User: How can an antibody grip a site that mixes charged helical side chains with a loop offering mostly backbone and small patches of nonpolar surface? The target is L-rhamnose mutarotase from Paraburkholderia xenovorans.

Target: METIAFRMVLNPGMREEYERRHAQIWPELVDALHNAGVRDYRIFFDPDSHHLFAMLTRHNHHTMNELPQLDVMRKWWDYMADIMQTAADHTPLQQPLEPVFHLNSLS

Starting antibody Fv: VH: QVQLVQSGAEVKKPGASVKVSCKASGYTFDDYNINWMRQAPGQGLEWMGWIRPDSGFSTYADKFQGRVTFTLDTSISTAYMELSRLRSDDTAVYYCARSNTGKLEMEFDYWGQGTLVTVSS VL: DVVMTQSPLSLPVTLGQPASISCRSSQSLLFNDGENFLHWYLQKPGQSPQLLIYLASNRASGVPDRFSGSGSGTDFTLKISRVEAEDVGVYYCMQALDKQITFGQGTKLEIK

This is the structural model for those sequences.
Amino acid sequence: METIAFRMVLNPGMREEYERRHAQIWPELVDALHNAGVRDYRIFFDPDSHHLFAMLTRHNHHTMNELPQLDVMRKWWDYMADIMQTAADHTPLQQPLEPVFHLNSLS
Amino acid sequence: QVQLVQSGAEVKKPGASVKVSCKASGYTFDDYNINWMRQAPGQGLEWMGWIRPDSGFSTYADKFQGRVTFTLDTSISTAYMELSRLRSDDTAVYYCARSNTGKLEMEFDYWGQGTLVTVSS
Amino acid sequence: DVVMTQSPLSLPVTLGQPASISCRSSQSLLFNDGENFLHWYLQKPGQSPQLLIYLASNRASGVPDRFSGSGSGTDFTLKISRVEAEDVGVYYCMQALDKQITFGQGTKLEIK
């Protein structure tokens, strides 16, 4: 298992809409993420910058790089493209974050 | 051999609509998006938007939102662009071009021959 | 919108001499995979545009090695090491990092 983090950018005023769409996240998309090896996936919003900070755990042999080839992933990104910054193909613009500290759990 | 063959030149009056076709051959139609561009006489290229081949999901450039519609007929490997409420400044050559739907980069590797649309009273 | 600015807009060149075209974007075109989503096209007189360079520096299939692309972030350059008569036309840069794709104004290369 490994942990990665990255930053995305939400359009101004779209926090509630972002939350609403994820509250209605498609079951097929959840299945696709889990099948790619994604596990604990959390997204935090910074209201000052409008940045979204994501952190997830994934299997070391994950297939996240193949997600863009899936219809459900492309459809989700098409659906989300009107409220966030994306590349021309609607892949969300992401800036990778580098790990600087990990305090291990006591268990 | 990859080809994108567009419909012939059109002459329209202001206020009319035009529908340009783009017929693809030499590749699997569902593997590539169709992008639409235009070029007014003596001017540069302007992107109008694109359509995904399998879902028909369309993205429009902000300038054309509300006047342009992209459609597909997958049974004949053909994409269409319809521009409504034409004005004289819509006179241009209109191009279709493909981009690989499985790649992020959106480079346009093959273009149609272009369709001249003239809008005059 | 990402504004793409080309210079020069007109480029007269003597056959066999080098040529250089600049493209500047109003925002960085560097994606998180280290690639710059900047492409170059050549439109020869009376023809459709054709892909010349993709991802700032990769030559498209069939493009001669006298063409090269470089740059990163906001500043990009297309170079022709020795201009030939068939290189006449208008050169466009295009960014695809933003969901609203934009082109530069074009650079017309002609033989003087």
């Amino acid at each position: 298992m490994e942990t990665i983090a990255f930053r995305m950018v939400l359009n101004p005023g779209m926090r509630e809409e972002y939350e609403r769409r994820h509250a209605q996240i498609w079951p097929e998309l959840v299945d696709a993420l889990h099948n790619a090896g994604v596990r604990d996936y959390r997204i935090f919003f910074d209201p000052d910058s409008h940045h979204l900070f994501a952190m997830l755990t994934r299997h070391n042999h994950h297939t996240m790089n193949e997600l863009p080839q899936l219809d459900v992933m492309r459809k989700w990104w098409d659906y989300m493209a009107d409220i966030m910054q994306t590349a021309a193909d609607h892949t969300p613009l992401q800036q990778p974050l580098e790990p600087v500290f990990h305090l291990n759990s006591l268990s | 051999q990859v080809q994108l063959v567009q419909s012939g030149a059109e002459v329209k009056k202001p206020g009319a609509s035009v529908k340009v076709s783009c017929k693809a051959s030499g590749y699997t139609f569902d593997d590539y998006n169709i992008n639409w561009m235009r070029q007014a006489p003596g001017q540069g290229l302007e992107w109008m938007g694109w359509i995904r081949p399998d879902s028909g999901f369309s993205t429009y450039a902000d300038k054309f939102q509300g006047r342009v519609t992209f459609t597909l007929d997958t049974s004949i490997s053909t994409a269409y662009m319809e521009l409504s409420r034409l004005r004289s400044d819509d006179t241009a050559v209109y191009y279709c071009a493909r981009s690989n739907t499985g790649k992020l980069e959106m480079e346009f590797d093959y273009w149609g021959q272009g369709t001249l649309v003239t809008v005059s009273s | 919108d990402v504004v793409m600015t080309q210079s020069p807009l007109s480029l007269p060149v003597t056959l066999g001499q080098p040529a250089s075209i600049s493209c500047r974007s109003s925002q960085s075109l560097l994606f998180n995979d280290g690639e710059n989503f900047l492409h170059w096209y050549l439109q020869k007189p009376g023809q459709s545009p054709q892909l010349l360079i993709y991802l700032a520096s990769n030559r498209a299939s069939g493009v001669p090695d006298r063409f090269s692309g470089s740059g990163s972030g906001t500043d990009f350059t297309l170079k022709i090491s020795r201009v030939e008569a068939e290189d006449v036309g208008v050169y466009y840069c295009m960014q695809a990092l933003d969901k609203q794709i934009t082109f530069g104004q074009g650079t017309k290369l002609e033989i003087k």

Model: In general, it has to give buried polar groups hydrogen-bond partners while matching the site's shape and charge. All structures and binding outcomes here are computed, not measured.

H: and L: mark the antibody's heavy and light chains, each numbered sequentially, and target residues have no prefix. Each design is compared with the template, the best design so far.

User: L:Asn32 in CDR-L1 hydrogen-bonds to the Gln94 backbone and rests against Gln94 and Pro96. What does L:N32S do?

Model: It ranks better and becomes the template. Serine still touches both residues but loses the hydrogen bond, so the contacts don't explain the gain.

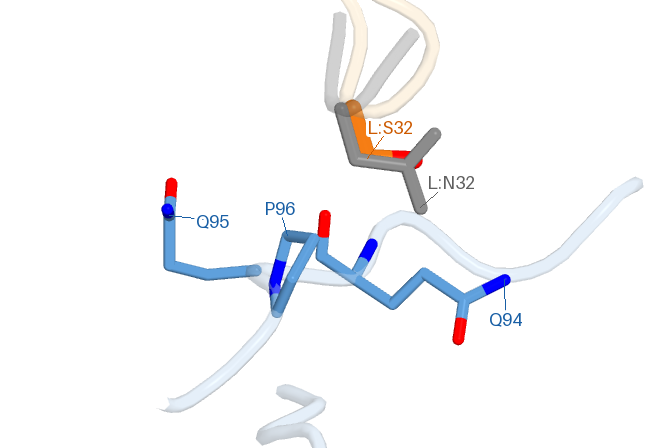
L:N32S is shown with the old side chain gray, the new one orange, and target residues Gln94, Gln95 and Pro96 blue. Here and below, any dashes link polar atoms that lie close in one sampled model; a bond that most other predictions lack is treated as absent in the text.

User: Next door, L:Phe31 lies against Leu93. What about L:F31A?

Model: That design ranks far worse, with no reliable placement on the target. Alanine probably cannot supply the ring's nonpolar contact.

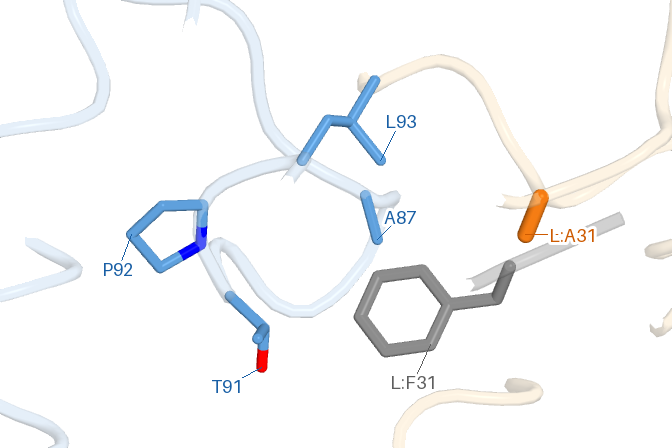
L:F31A is shown with Ala87, Thr91, Pro92 and Leu93.

User: L:Asp98 in CDR-L3 only grazes Thr86, Ala87 and Ala88. How does L:D98S fare?

Model: It ranks about the same, so the template stays. The serine's backbone hydrogen-bonds to that of Ala88, and a few contacts shift elsewhere. The negative charge seems dispensable.

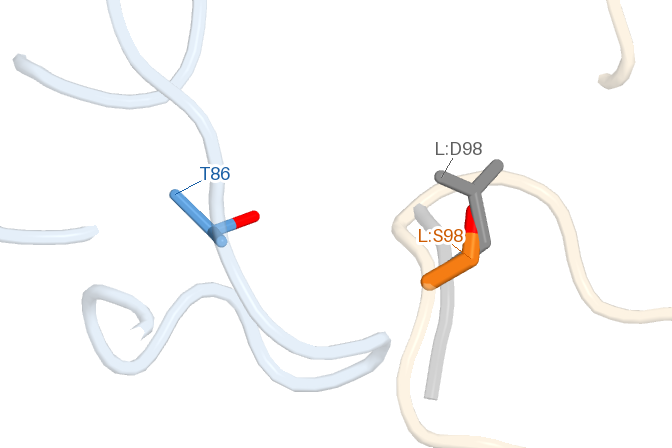
L:D98S is shown with Thr86.

User: H:Phe57 in CDR-H2 sits against Asp78 and His90, while H:Gly102 in CDR-H3 has no consistent contact. What if H:F57Y and H:G102H come together?

Model: The pair ranks far worse and yields no trustworthy complex. Either the added hydroxyl or the histidine ring might crowd the interface, but their effects can't be separated.

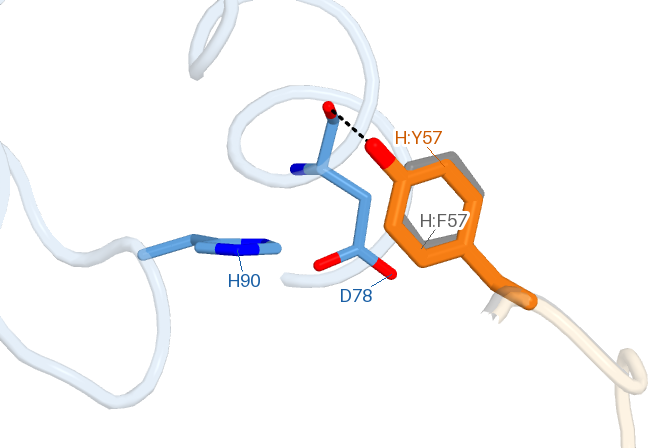
H:F57Y is shown with Asp78 and His90.

User: And H:F57V with H:L104Y, where the CDR-H3 leucine touches Asp89?

Model: This also ranks far worse, and its docking is uncertain. Valine may lose the ring's contact with His90, or tyrosine may be too bulky beside Asp89.

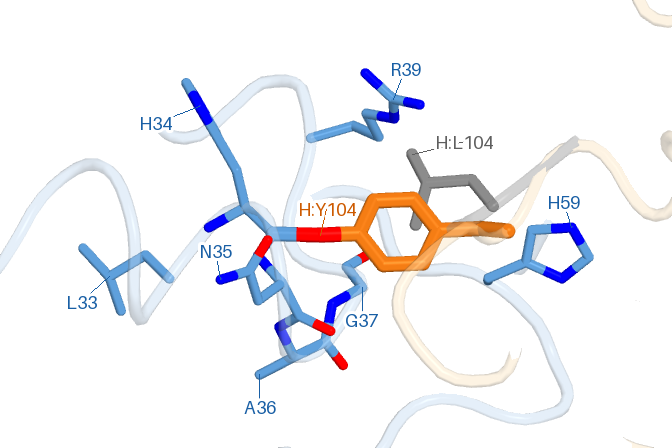
H:L104Y is shown with the old binder laid onto the new pose, with target residues including His34, Arg39 and His59.

User: L:Ser32 touches Gln94 and Pro96, and L:Lys99 in CDR-L3 hydrogen-bonds to the backbones of Ala81 and Met84. What comes of L:S32M plus L:K99V?

Model: Together they rank far worse, leaving no dependable pose. Valine has no amino group to offer backbone carbonyls, though methionine could also contribute to the drop.

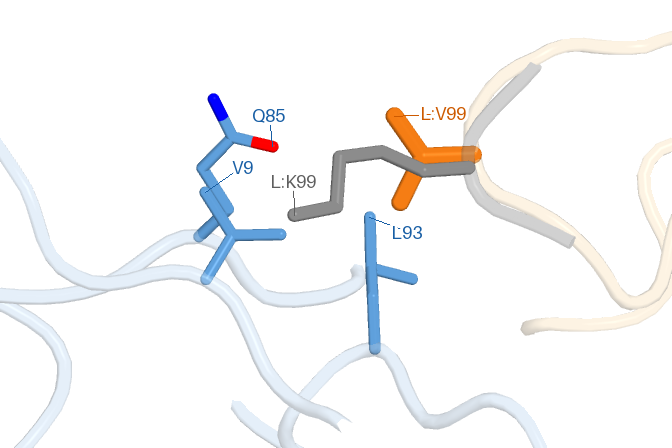
L:K99V is shown with Val9, Gln85 and Leu93, the old binder overlaid on the new pose.

User: Back at L:Asp98, on the fringe of Thr86 to Ala88, what does L:D98Y do?

Model: The replacement ranks far worse, and the antibody has no convincing position. Since serine is tolerated, the large ring probably lacks room.

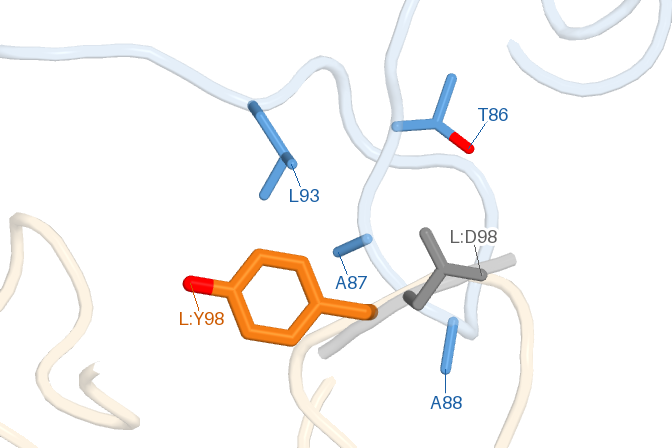
L:D98Y is shown with Thr86, Ala87, Ala88 and Leu93.

User: What about L:K99T alone, at the lysine that bonds to Ala81 and Met84?

Model: It ranks far worse, with no reliable contacts to inspect. This isolates the lysine, and suggests that threonine is too short to reach those backbone carbonyls.

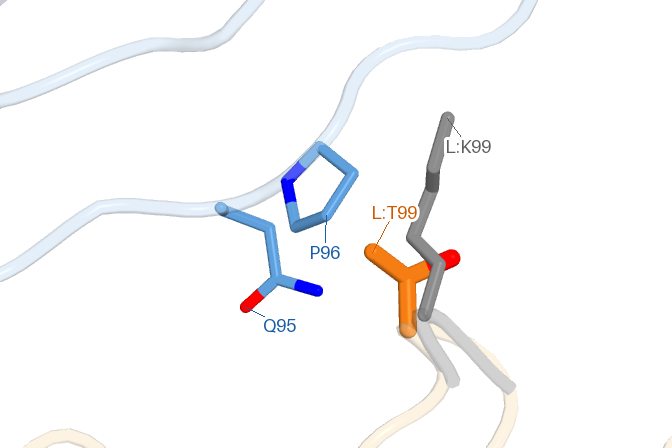
L:K99T is shown with Gln95 and Pro96, the old binder superimposed on the new pose.

User: H:Gly102 has no steady partner on the target. How does H:G102K do?

Model: This design ranks better and is the new template. Lysine only brushes Gln69 and Arg74, and H:Thr59 stops packing against His90. These contacts offer no clear reason for the improvement.

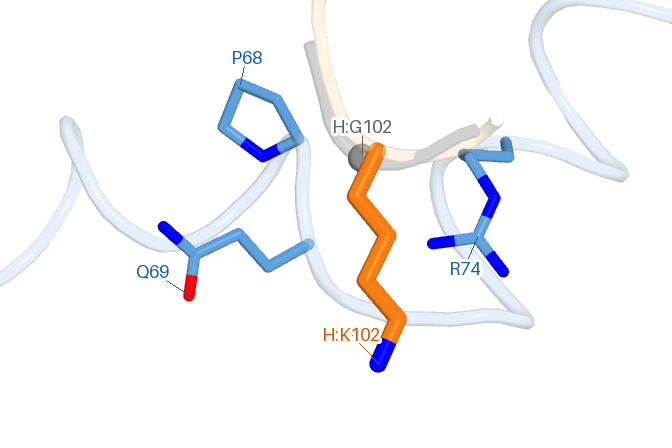
H:G102K is shown with Pro68, Gln69 and Arg74.

User: H:Leu104 rests on Asp89, and L:Leu97 in CDR-L3 on Leu93. What happens with H:L104S and L:L97I?

Model: The combination ranks far better, and both enter the template. Serine hydrogen-bonds to Asp89 and Thr91, while isoleucine keeps the Leu93 contact. L:Phe31 also gains contact with Thr91, and L:Lys99 with Thr86. A hydroxyl plausibly suits the polar Asp89 and Thr91 better than leucine does, but neither replacement can be credited alone.

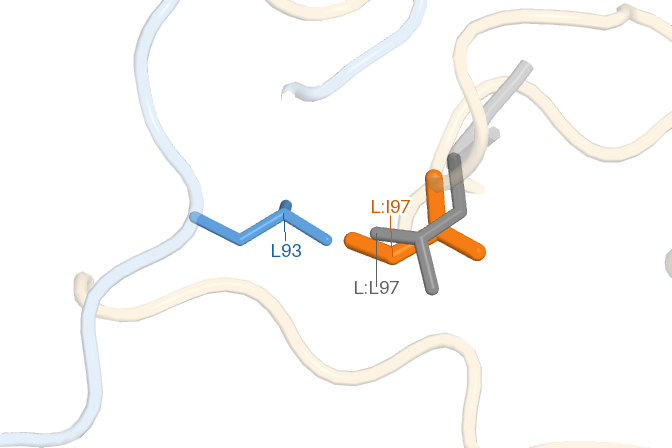
L:L97I is shown with Leu93.

User: H:Arg52 in CDR-H2 forms a salt bridge with Asp78, bonds to the Asp89 backbone and lies against the like-charged Arg74. H:Met106 in CDR-H3 covers Ala88 and Asp89. What about H:R52K with H:M106R?

Model: That ranks far worse, and no credible arrangement emerges. Lysine may fail to bridge arginine's partners, or the new arginine may bury a charge against Ala88.

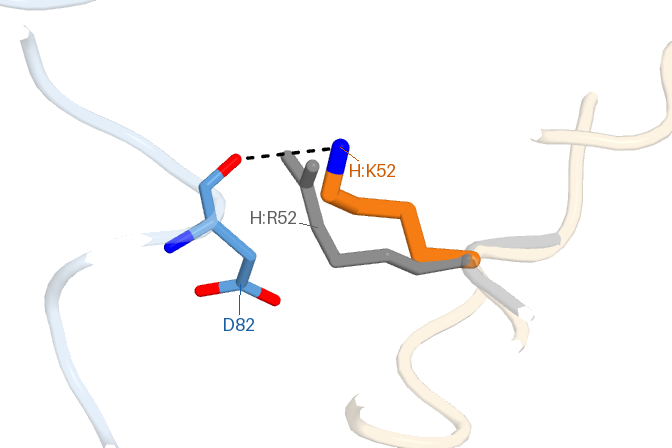
H:R52K is shown with Asp82, the old binder laid onto the new pose.

User: L:Ser32 still touches Gln94 and Pro96. What does the reversal L:S32N do?

Model: It ranks better, so asparagine returns to the template. It now hydrogen-bonds to the backbones of Pro92 and Gln94 and lies against Leu93 and Gln94. Elsewhere, L:Phe31 gains Ala87, and L:Lys99 trades its Thr86 contacts for packing against Ala81 and His90. The starting asparagine lacks the Pro92 bond, so the intervening replacements may seat this loop differently, reversing the preference.

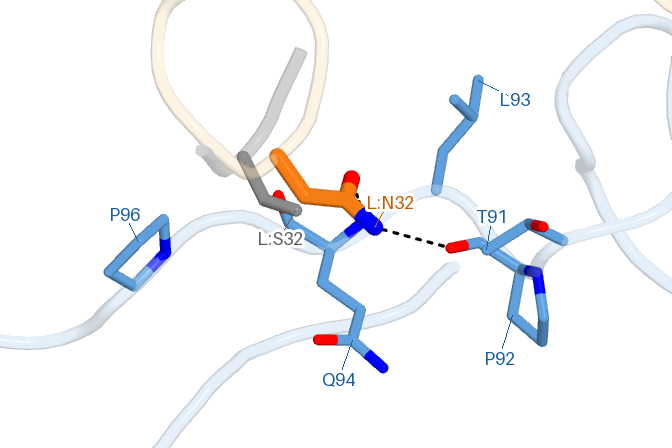
L:S32N is shown with Thr91, Pro92, Leu93, Gln94 and Pro96.

User: With L:Asn32 bonded to Pro92 and Gln94, how does the longer L:N32Q compare?

Model: The ranking is essentially unchanged, and the template keeps asparagine. Glutamine loses the Leu93 contact but preserves the backbone bonds, suggesting that either amide serves here.

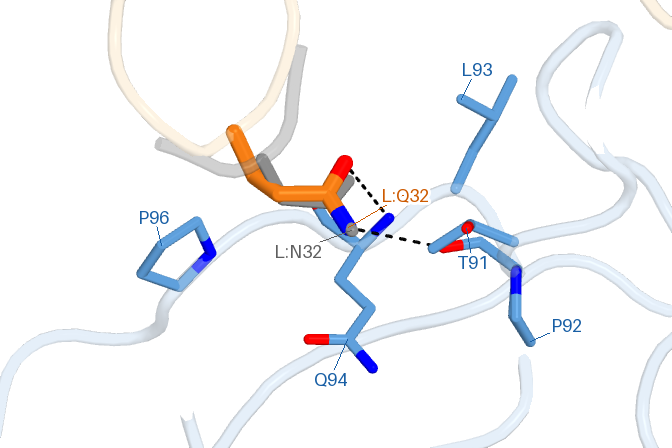
L:N32Q is shown with Thr91, Pro92, Leu93, Gln94 and Pro96.

User: H:Ser55 in CDR-H2 skims Lys75 and Asp78. What about H:S55D?

Model: It ranks slightly worse and is not kept. The new carboxylate sits near Asp78, so repulsion is a likely cause. H:Arg52 also loses its packing against Arg74 and Asp78, as does H:Trp50 against His90.

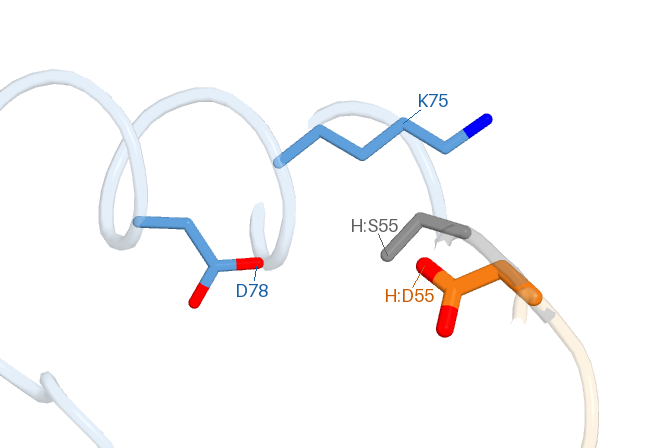
H:S55D is shown with Lys75 and Asp78.

User: In this template, L:Asp98 bonds backbone to backbone with Ala88. What does L:D98T do?

Model: It ranks about level, leaving the template as it is. Threonine makes the same bond, which needs no particular side chain and probably explains the tolerance.

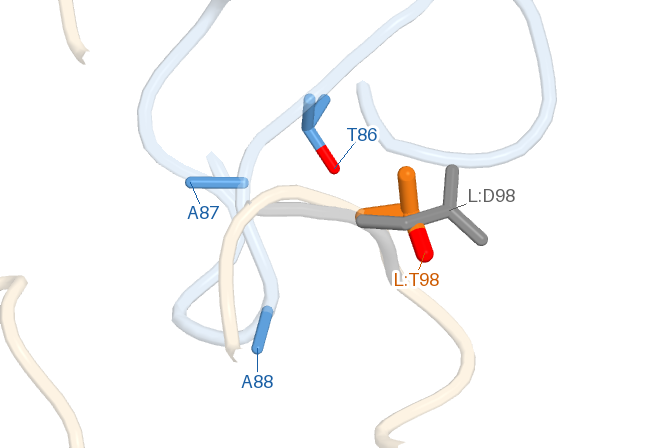
L:D98T is shown with Thr86, Ala87 and Ala88.

User: Which design ranks best overall, and what does this target want from a binder?

Model: The best carries H:G102K, H:L104S and L:L97I. It ranks far better than the start, with a confidently predicted interface.

Its sequence: VH: QVQLVQSGAEVKKPGASVKVSCKASGYTFDDYNINWMRQAPGQGLEWMGWIRPDSGFSTYADKFQGRVTFTLDTSISTAYMELSRLRSDDTAVYYCARSNTKKSEMEFDYWGQGTLVTVSS VL: DVVMTQSPLSLPVTLGQPASISCRSSQSLLFNDGENFLHWYLQKPGQSPQLLIYLASNRASGVPDRFSGSGSGTDFTLKISRVEAEDVGVYYCMQAIDKQITFGQGTKLEIK

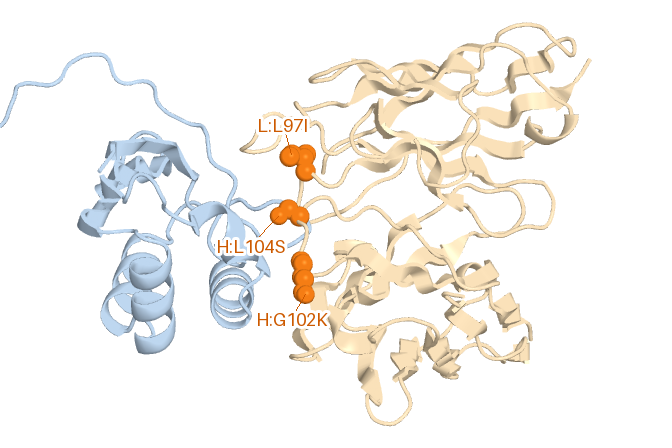
The whole final complex is shown with the target pale blue, the binder pale orange, and side chains that differ from the start as orange spheres.

The predictions favor hydrogen bonds to the target's backbone: lysine at L:99 for Ala81 and Met84 and, in the final setting, an amide at L:32 for Pro92 and Gln94. H:Trp50 and the CDR-L3 backbone hold Ala88.

Around Leu93, they favor the ring of L:Phe31 and an aliphatic side chain at L:97. Isoleucine there is favored together with a small hydroxyl at H:104, facing Asp89 and Thr91. Lysine is preferred to glycine at H:102, for unclear reasons. H:Arg52 and H:Phe57 meet Asp78, and H:Met106 covers Ala88. All three look worth keeping, though they are changed only in paired replacements.

The predictions argue against shortening L:Lys99, removing the ring at L:31, placing a bulky ring at L:98 and, more mildly, adding negative charge beside Asp78. As L:32 shows, a position's preference can be worth revisiting once other residues change.